# Designing a Nanobody Against a Response Regulator Receiver Domain

The target is a response regulator receiver domain-containing protein from Leeuwenhoekiella.

Target sequence: MEQEVFIIDDDKVICKVHQYLIAHVLKTVTSIFVDAAEALDVIQKNSFSKGYLIYLDINMPELNGWEFIKQLERLKNPERFVIILVTSSVDVADKWKASQFECVKGYVEKPLTKAKLINLNW

Starting nanobody, numbered sequentially along the chain: EVQLVESGGGLVQAGGSLGLSCSASGLTFREYSMGWYRQAPGKQREFVARIGKFGAEKYADTVKGRFTISRDNAKNTVYLQMNSLKPEDTAVYYCSSERRRAPEYWGQGTLVTVSS

Predicted structure:
Amino acid sequence: MEQEVFIIDDDKVICKVHQYLIAHVLKTVTSIFVDAAEALDVIQKNSFSKGYLIYLDINMPELNGWEFIKQLERLKNPERFVIILVTSSVDVADKWKASQFECVKGYVEKPLTKAKLINLNW
Amino acid sequence: EVQLVESGGGLVQAGGSLGLSCSASGLTFREYSMGWYRQAPGKQREFVARIGKFGAEKYADTVKGRFTISRDNAKNTVYLQMNSLKPEDTAVYYCSSERRRAPEYWGQGTLVTVSS
């Protein structure tokens, strides 16, 4: 089973910064999406056995991070999704909300750093 | 086999402080929210504090400002620091590990007695 690494943030500059950091730490190829709906479309086209590690922003126009997660949970075999939230929010309510989703395995406050990535143990 | 083991209970005078800990084994600790509950004689078990897997804290109104929950994922341990203790805090304190918004596993409890 192959795992895809997705980076989803509506800010293209942030996506490129995160891609540089994540690709170097994980030693892997990553895909950037500035539109969460596009990432969802790609996932829906692929094999239900394919796994995804997704670095996801919360606050995005149209399809925000919370709605993206809810859509993934409705798909077949949702255990294949591993989500790391990477967000500017320090709100306790957002951290609590994130903890309610089983597929959400990390919550990282921006800016993303090498140290923060290593501390996630993915 | 999942095990939650509480420690740190004992006798303390009103106004004093006491620290509880709960060691967890047999589960992936970082993926669980952890909680503390208490049960006084003749009463139902009540919520005390909860800490989410990403560190968000929640407290019962009766302990807010006096109790602090924390966790150390490297040690698979959750803590409850209890300050300004009152006789009404006397109870058996239970650690819980929680998933899907509900307790799944419980410890055996540790007795805290607060004397006047």

All structures and binding outcomes here come from computation, and none has been measured.

## 1. K53V

K53V is predicted to destabilize the complex severely. In the parent sequence, this CDR2 lysine lies against target S99 and hydrogen bonds to the backbone of target F101 and V104. Valine's short side chain cannot donate such bonds, a likely cause, though the variant yields no reliable pose.

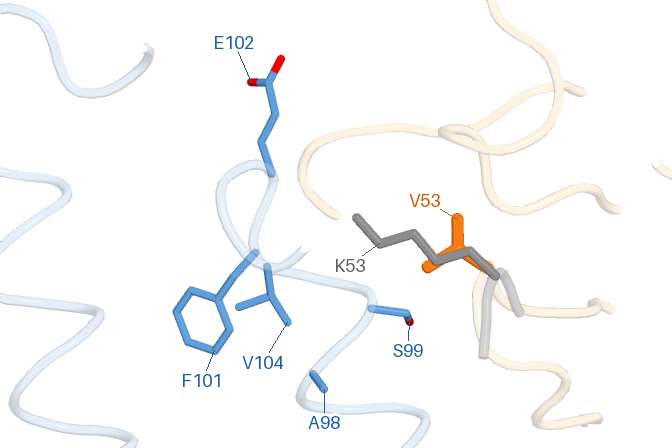
K53V near target S99, F101 and V104, with the old side chain gray, the new one orange and target residues blue. These views use one predicted model apiece and draw its polar contacts as dashes; the text goes by what most predictions agree on, which may be fewer bonds.

## 2. F54Y

With F54Y, predicted affinity falls steeply. The CDR2 phenylalanine nestles among target A98, S99, V104, K105, G106 and Y107, between a helix and a strand. Tyrosine's placement is uncertain, but its added hydroxyl may be hard to accommodate there.

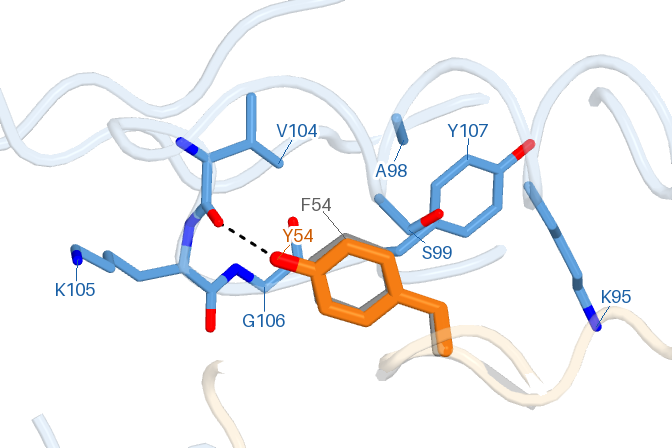
F54Y among target A98, V104, G106 and Y107.

## 3. R99E

R99E is predicted to diminish binding. This CDR3 arginine forms a salt bridge with target E102. Glutamate would presumably turn attraction into repulsion, although no dependable pose shows this.

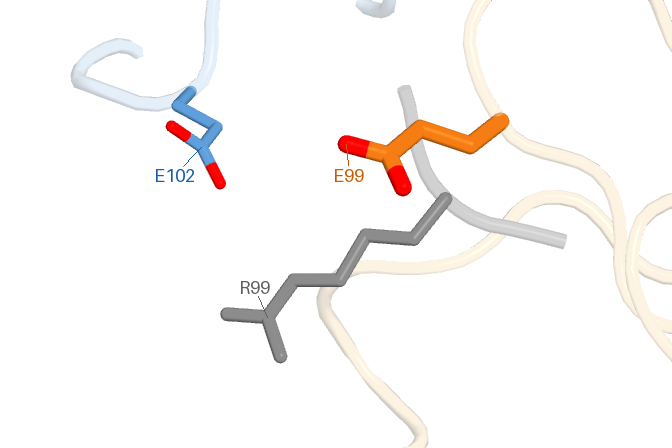
R99E beside target E102.

## 4. F54T

Predicted affinity is far lower with F54T, and the model cannot settle on a pose. Small, polar threonine probably cannot cover the surface that the ring spans from target A98 to Y107.

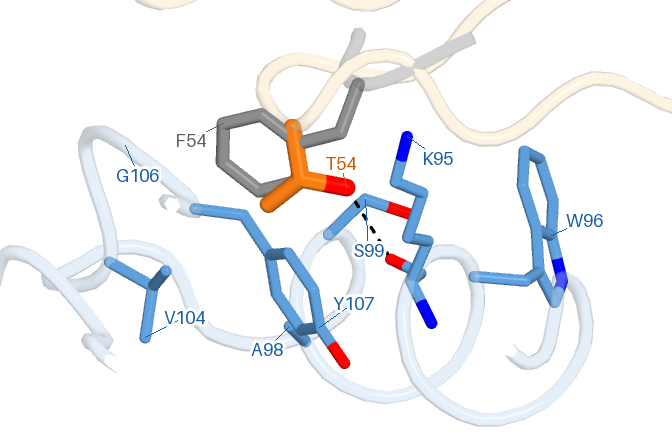
F54T with target A98, S99 and Y107.

## 5. F54I

F54I is predicted to diminish binding greatly, again without a trustworthy pose. Isoleucine is hydrophobic but branched rather than flat, suggesting that this target site demands a particular shape as well.

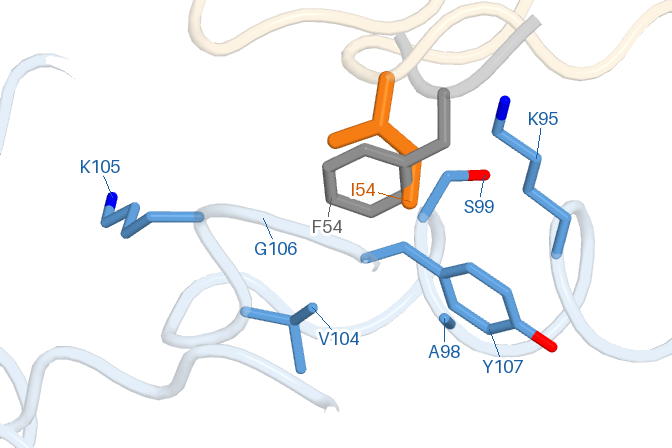
F54I near target A98, V104 and Y107.

## 6. R50I

R50I is predicted to stabilize the complex. At this CDR2 position, both arginine and isoleucine rest against W96 on the target helix. Isoleucine plausibly supplies nonpolar contact with the indole ring without the cost of shielding a charge from water. The mutation joins the parent sequence.

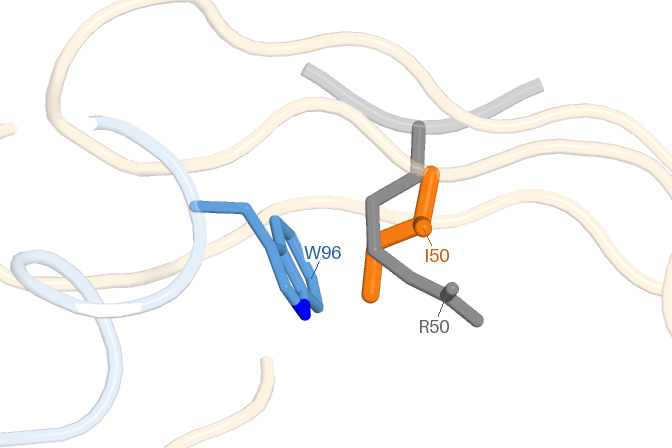
R50I against target W96.

## 7. E31L

Predicted affinity rises with E31L. The CDR1 glutamate's salt bridge to target K105 gives way to leucine packing against the same lysine, and binder R101 gains a hydrogen bond to the backbone of target Q100. Exposed salt bridges often contribute little, so covering lysine's hydrocarbon stem may be worth more. The parent sequence now carries R50I/E31L.

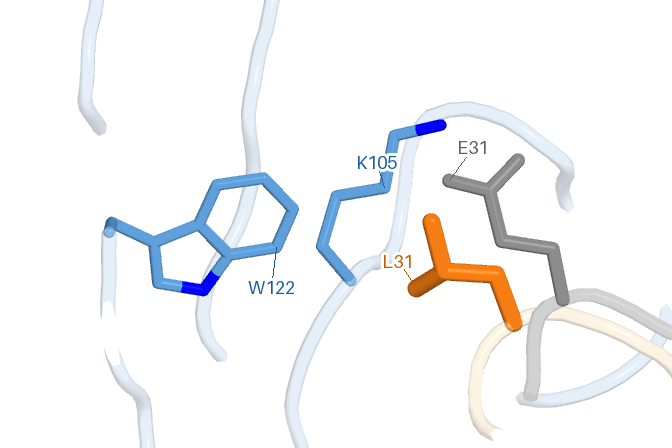
E31L with target K105 and W122.

## 8. F54M

F54M is predicted to destabilize the complex greatly, leaving no credible pose. Flexible methionine may be a poor substitute for a rigid ring against target A98, V104 and Y107.

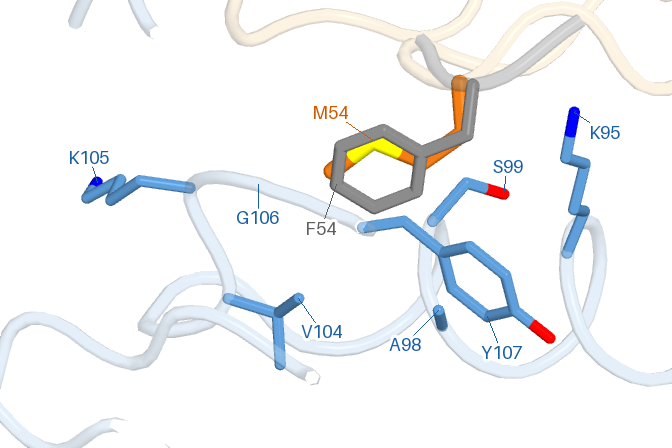
F54M among target A98, V104 and Y107.

## 9. P103E

With P103E, predicted affinity falls sharply. Neither proline nor glutamate at this CDR3 position touches the target consistently. Yet binder L31 loses contact with target K105, binder R100 loses its packing and salt bridge with target E102, and binder R99 approaches the like charge of target K105. Proline restricts the backbone, so it may hold the loop in a useful shape.

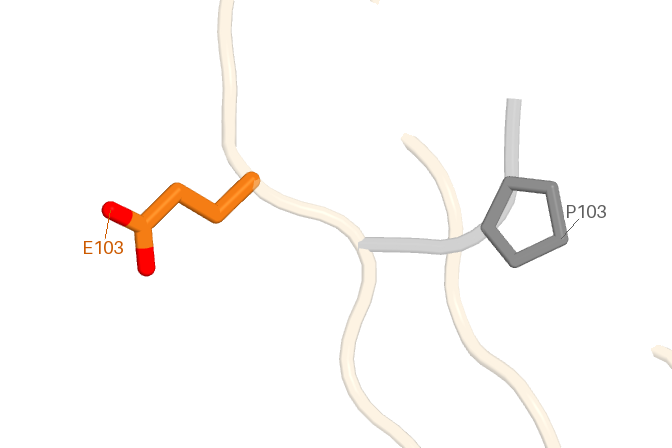
P103E, with the old binder overlaid on the new pose and no target residue near enough to draw.

## 10. A56D

A56D is predicted to diminish binding markedly. Like the CDR2 alanine, aspartate contacts target K95 and W96, and it adds a hydrogen bond to target S99, while binder R101 loses its bond to target Q100. The new bond probably cannot repay the cost of fitting a larger, charged group against the helix.

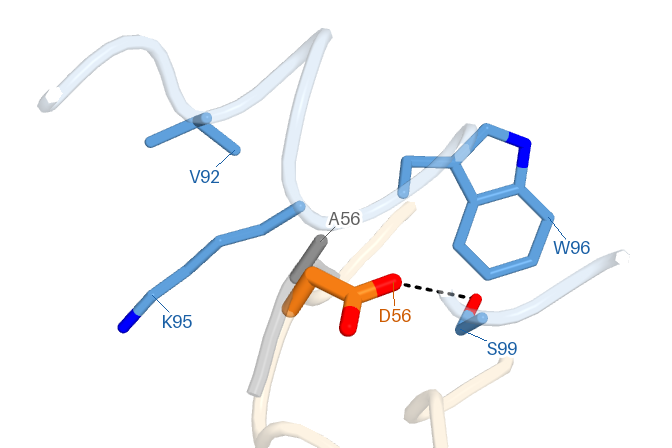
A56D beside target K95, W96 and S99.

## 11. S33N

S33N is predicted to boost binding. The CDR1 serine only grazes target S99, whereas the longer asparagine hydrogen bonds to its backbone. That well-placed amide appears to outweigh the loss of binder R101's bond to target Q100. The parent sequence becomes R50I/E31L/S33N.

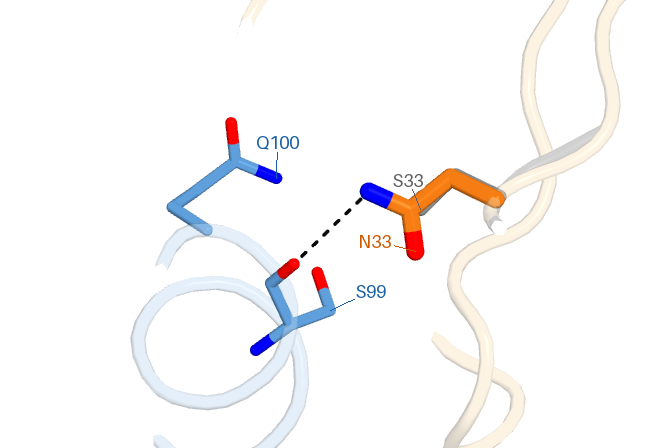
S33N near target S99 and Q100.

## 12. K53P

Predicted affinity is much lower with K53P. Proline still touches target S99 but loses lysine's bonds to the backbone of target F101 and V104. Binder N33 also loses its bond to target S99, and binder R99 nears the positive target K105. As with valine, the missing hydrogen bond donor is a likely cause.

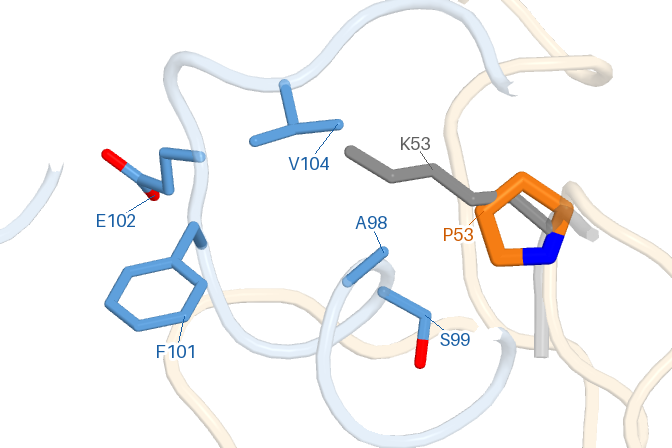
K53P with target S99, F101 and V104.

## 13. A56W

A56W is predicted to destabilize the complex substantially. Tryptophan keeps the contacts with target K95 and W96 and adds packing and a hydrogen bond with target S99, but binder I50 loses contact with target W96. Together with aspartate's result, this suggests that position 56 has room only for a small side chain.

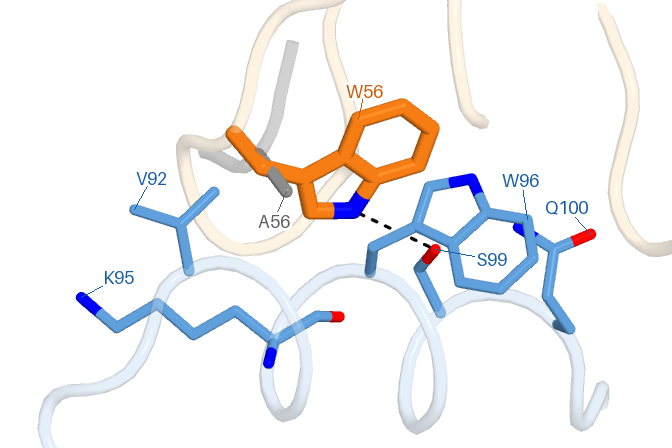
A56W against target K95, W96 and S99.

## 14. G52Q

Predicted affinity falls a long way with G52Q. The CDR2 glycine scarcely meets target W96 and S99. Glutamine presses on both and hydrogen bonds to target Q100, while binder A56 loses contact with target K95. Adding a side chain here may keep the loop from seating closely on the helix.

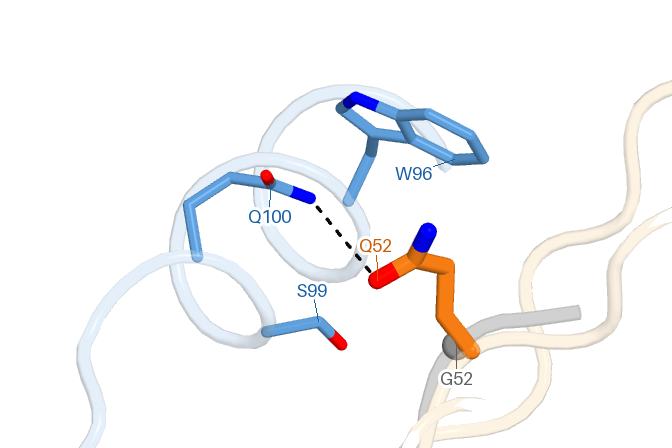
G52Q near target W96, S99 and Q100.

## 15. F54M

Retried in the current parent sequence, F54M is again predicted to diminish binding greatly. This time a pose is available: methionine retains most of the ring's partners but exchanges target A98 for target K95. Touching similar residues apparently does not amount to filling the site equally well.

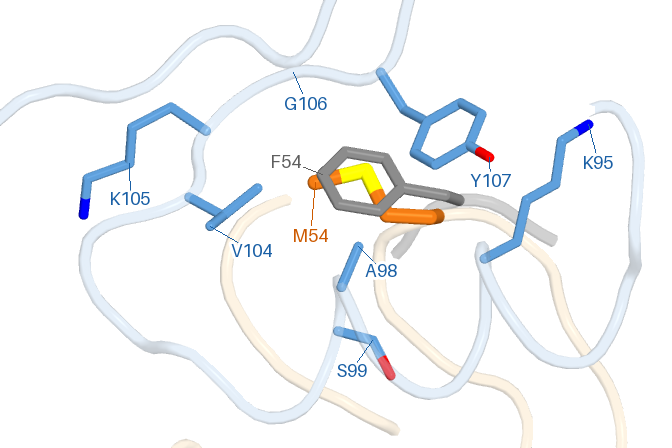
F54M with target K95, A98, V104 and Y107.

## 16. N33H

With N33H, predicted affinity is far lower. Histidine keeps the hydrogen bond to the backbone of target S99 and adds packing against that residue. These contacts do not explain the loss, though the ring may fit less comfortably than an amide.

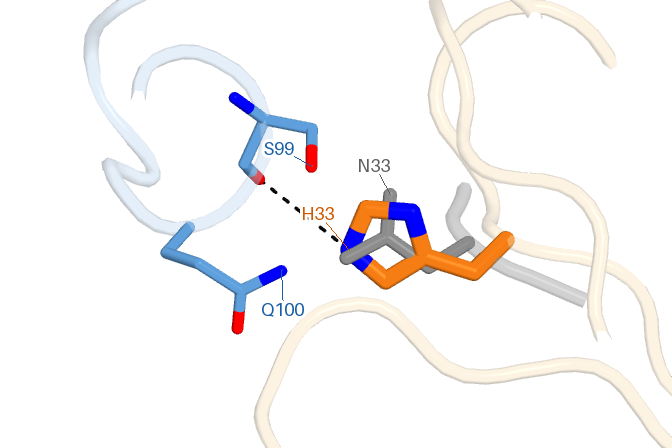
N33H beside target S99 and Q100.

## 17. F54W

Predicted affinity falls with F54W, though less than with the other replacements here. Tryptophan keeps all of phenylalanine's partners and also reaches target K95, while binder R101 regains its bond to the backbone of target Q100. The contacts alone do not account for the decline. A flat, largely nonpolar ring may suit the site, with indole somewhat too big.

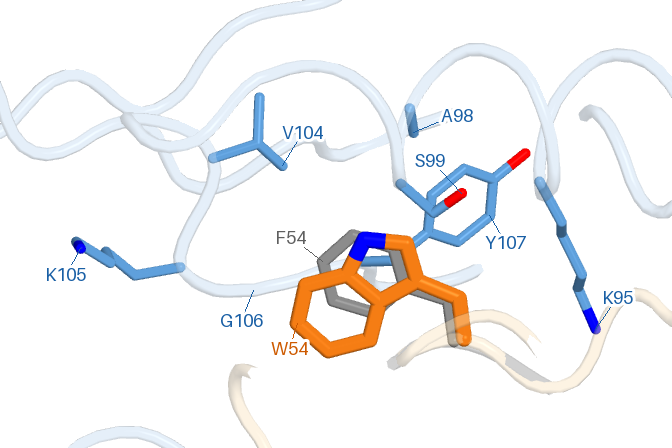
F54W among target K95, A98, V104 and Y107.

## 18. F54Y

In the current parent sequence, F54Y is once more predicted to destabilize the complex severely. Tyrosine hydrogen bonds to the backbone of target V104 and G106 and touches target K95, but it loses packing against target K105. Accommodating the hydroxyl may shift the ring and cost more than the bonds return.

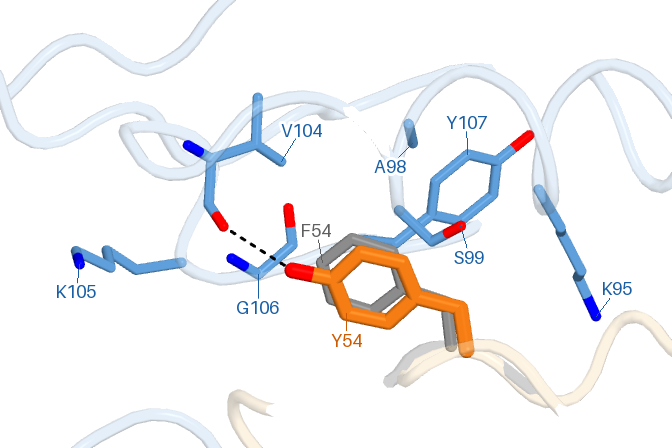
F54Y with target K95, V104, K105 and G106.

## What the predictions favor

The best design is E31L/S33N/R50I. Its predicted affinity is far higher than that of the starting nanobody, and its interface is modelled with confidence.

Final sequence: EVQLVESGGGLVQAGGSLGLSCSASGLTFRLYNMGWYRQAPGKQREFVAIIGKFGAEKYADTVKGRFTISRDNAKNTVYLQMNSLKPEDTAVYYCSSERRRAPEYWGQGTLVTVSS

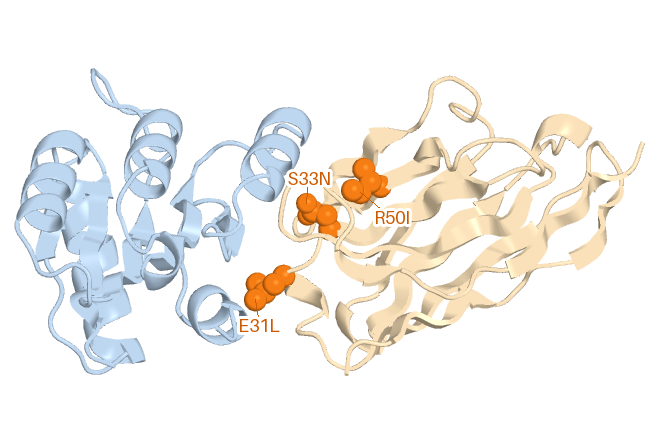
The final complex, with the target pale blue, the binder pale orange and the mutated side chains as orange spheres.

CDR2 appears to carry the core of the interface. The predictions favor phenylalanine at binder position 54, set between the target's helix and strand, over every alternative tried. They also favor lysine at 53, bonding to the backbone of target F101 and V104. Facing target W96, they prefer nonpolar isoleucine at 50, glycine at 52 and alanine at 56.

In CDR1, leucine at 31 is favored for packing on target K105, and asparagine at 33 for bonding to the backbone of target S99. In CDR3, the predictions support arginine at 99, which joins binder R100 in salt bridges to target E102, and proline at 103, probably for loop shape. Binder R30, K58 and R101 also contact target N121, W96 and Q100, respectively, but these positions and R100 remain untested.

The predictions argue against acidic residues at binder positions 99 and 103, larger side chains at 52 and 56, histidine at 33, and replacing K53 or F54. Several variants add hydrogen bonds or packing yet lose predicted affinity, so this surface seems to reward a close fit more than extra contacts.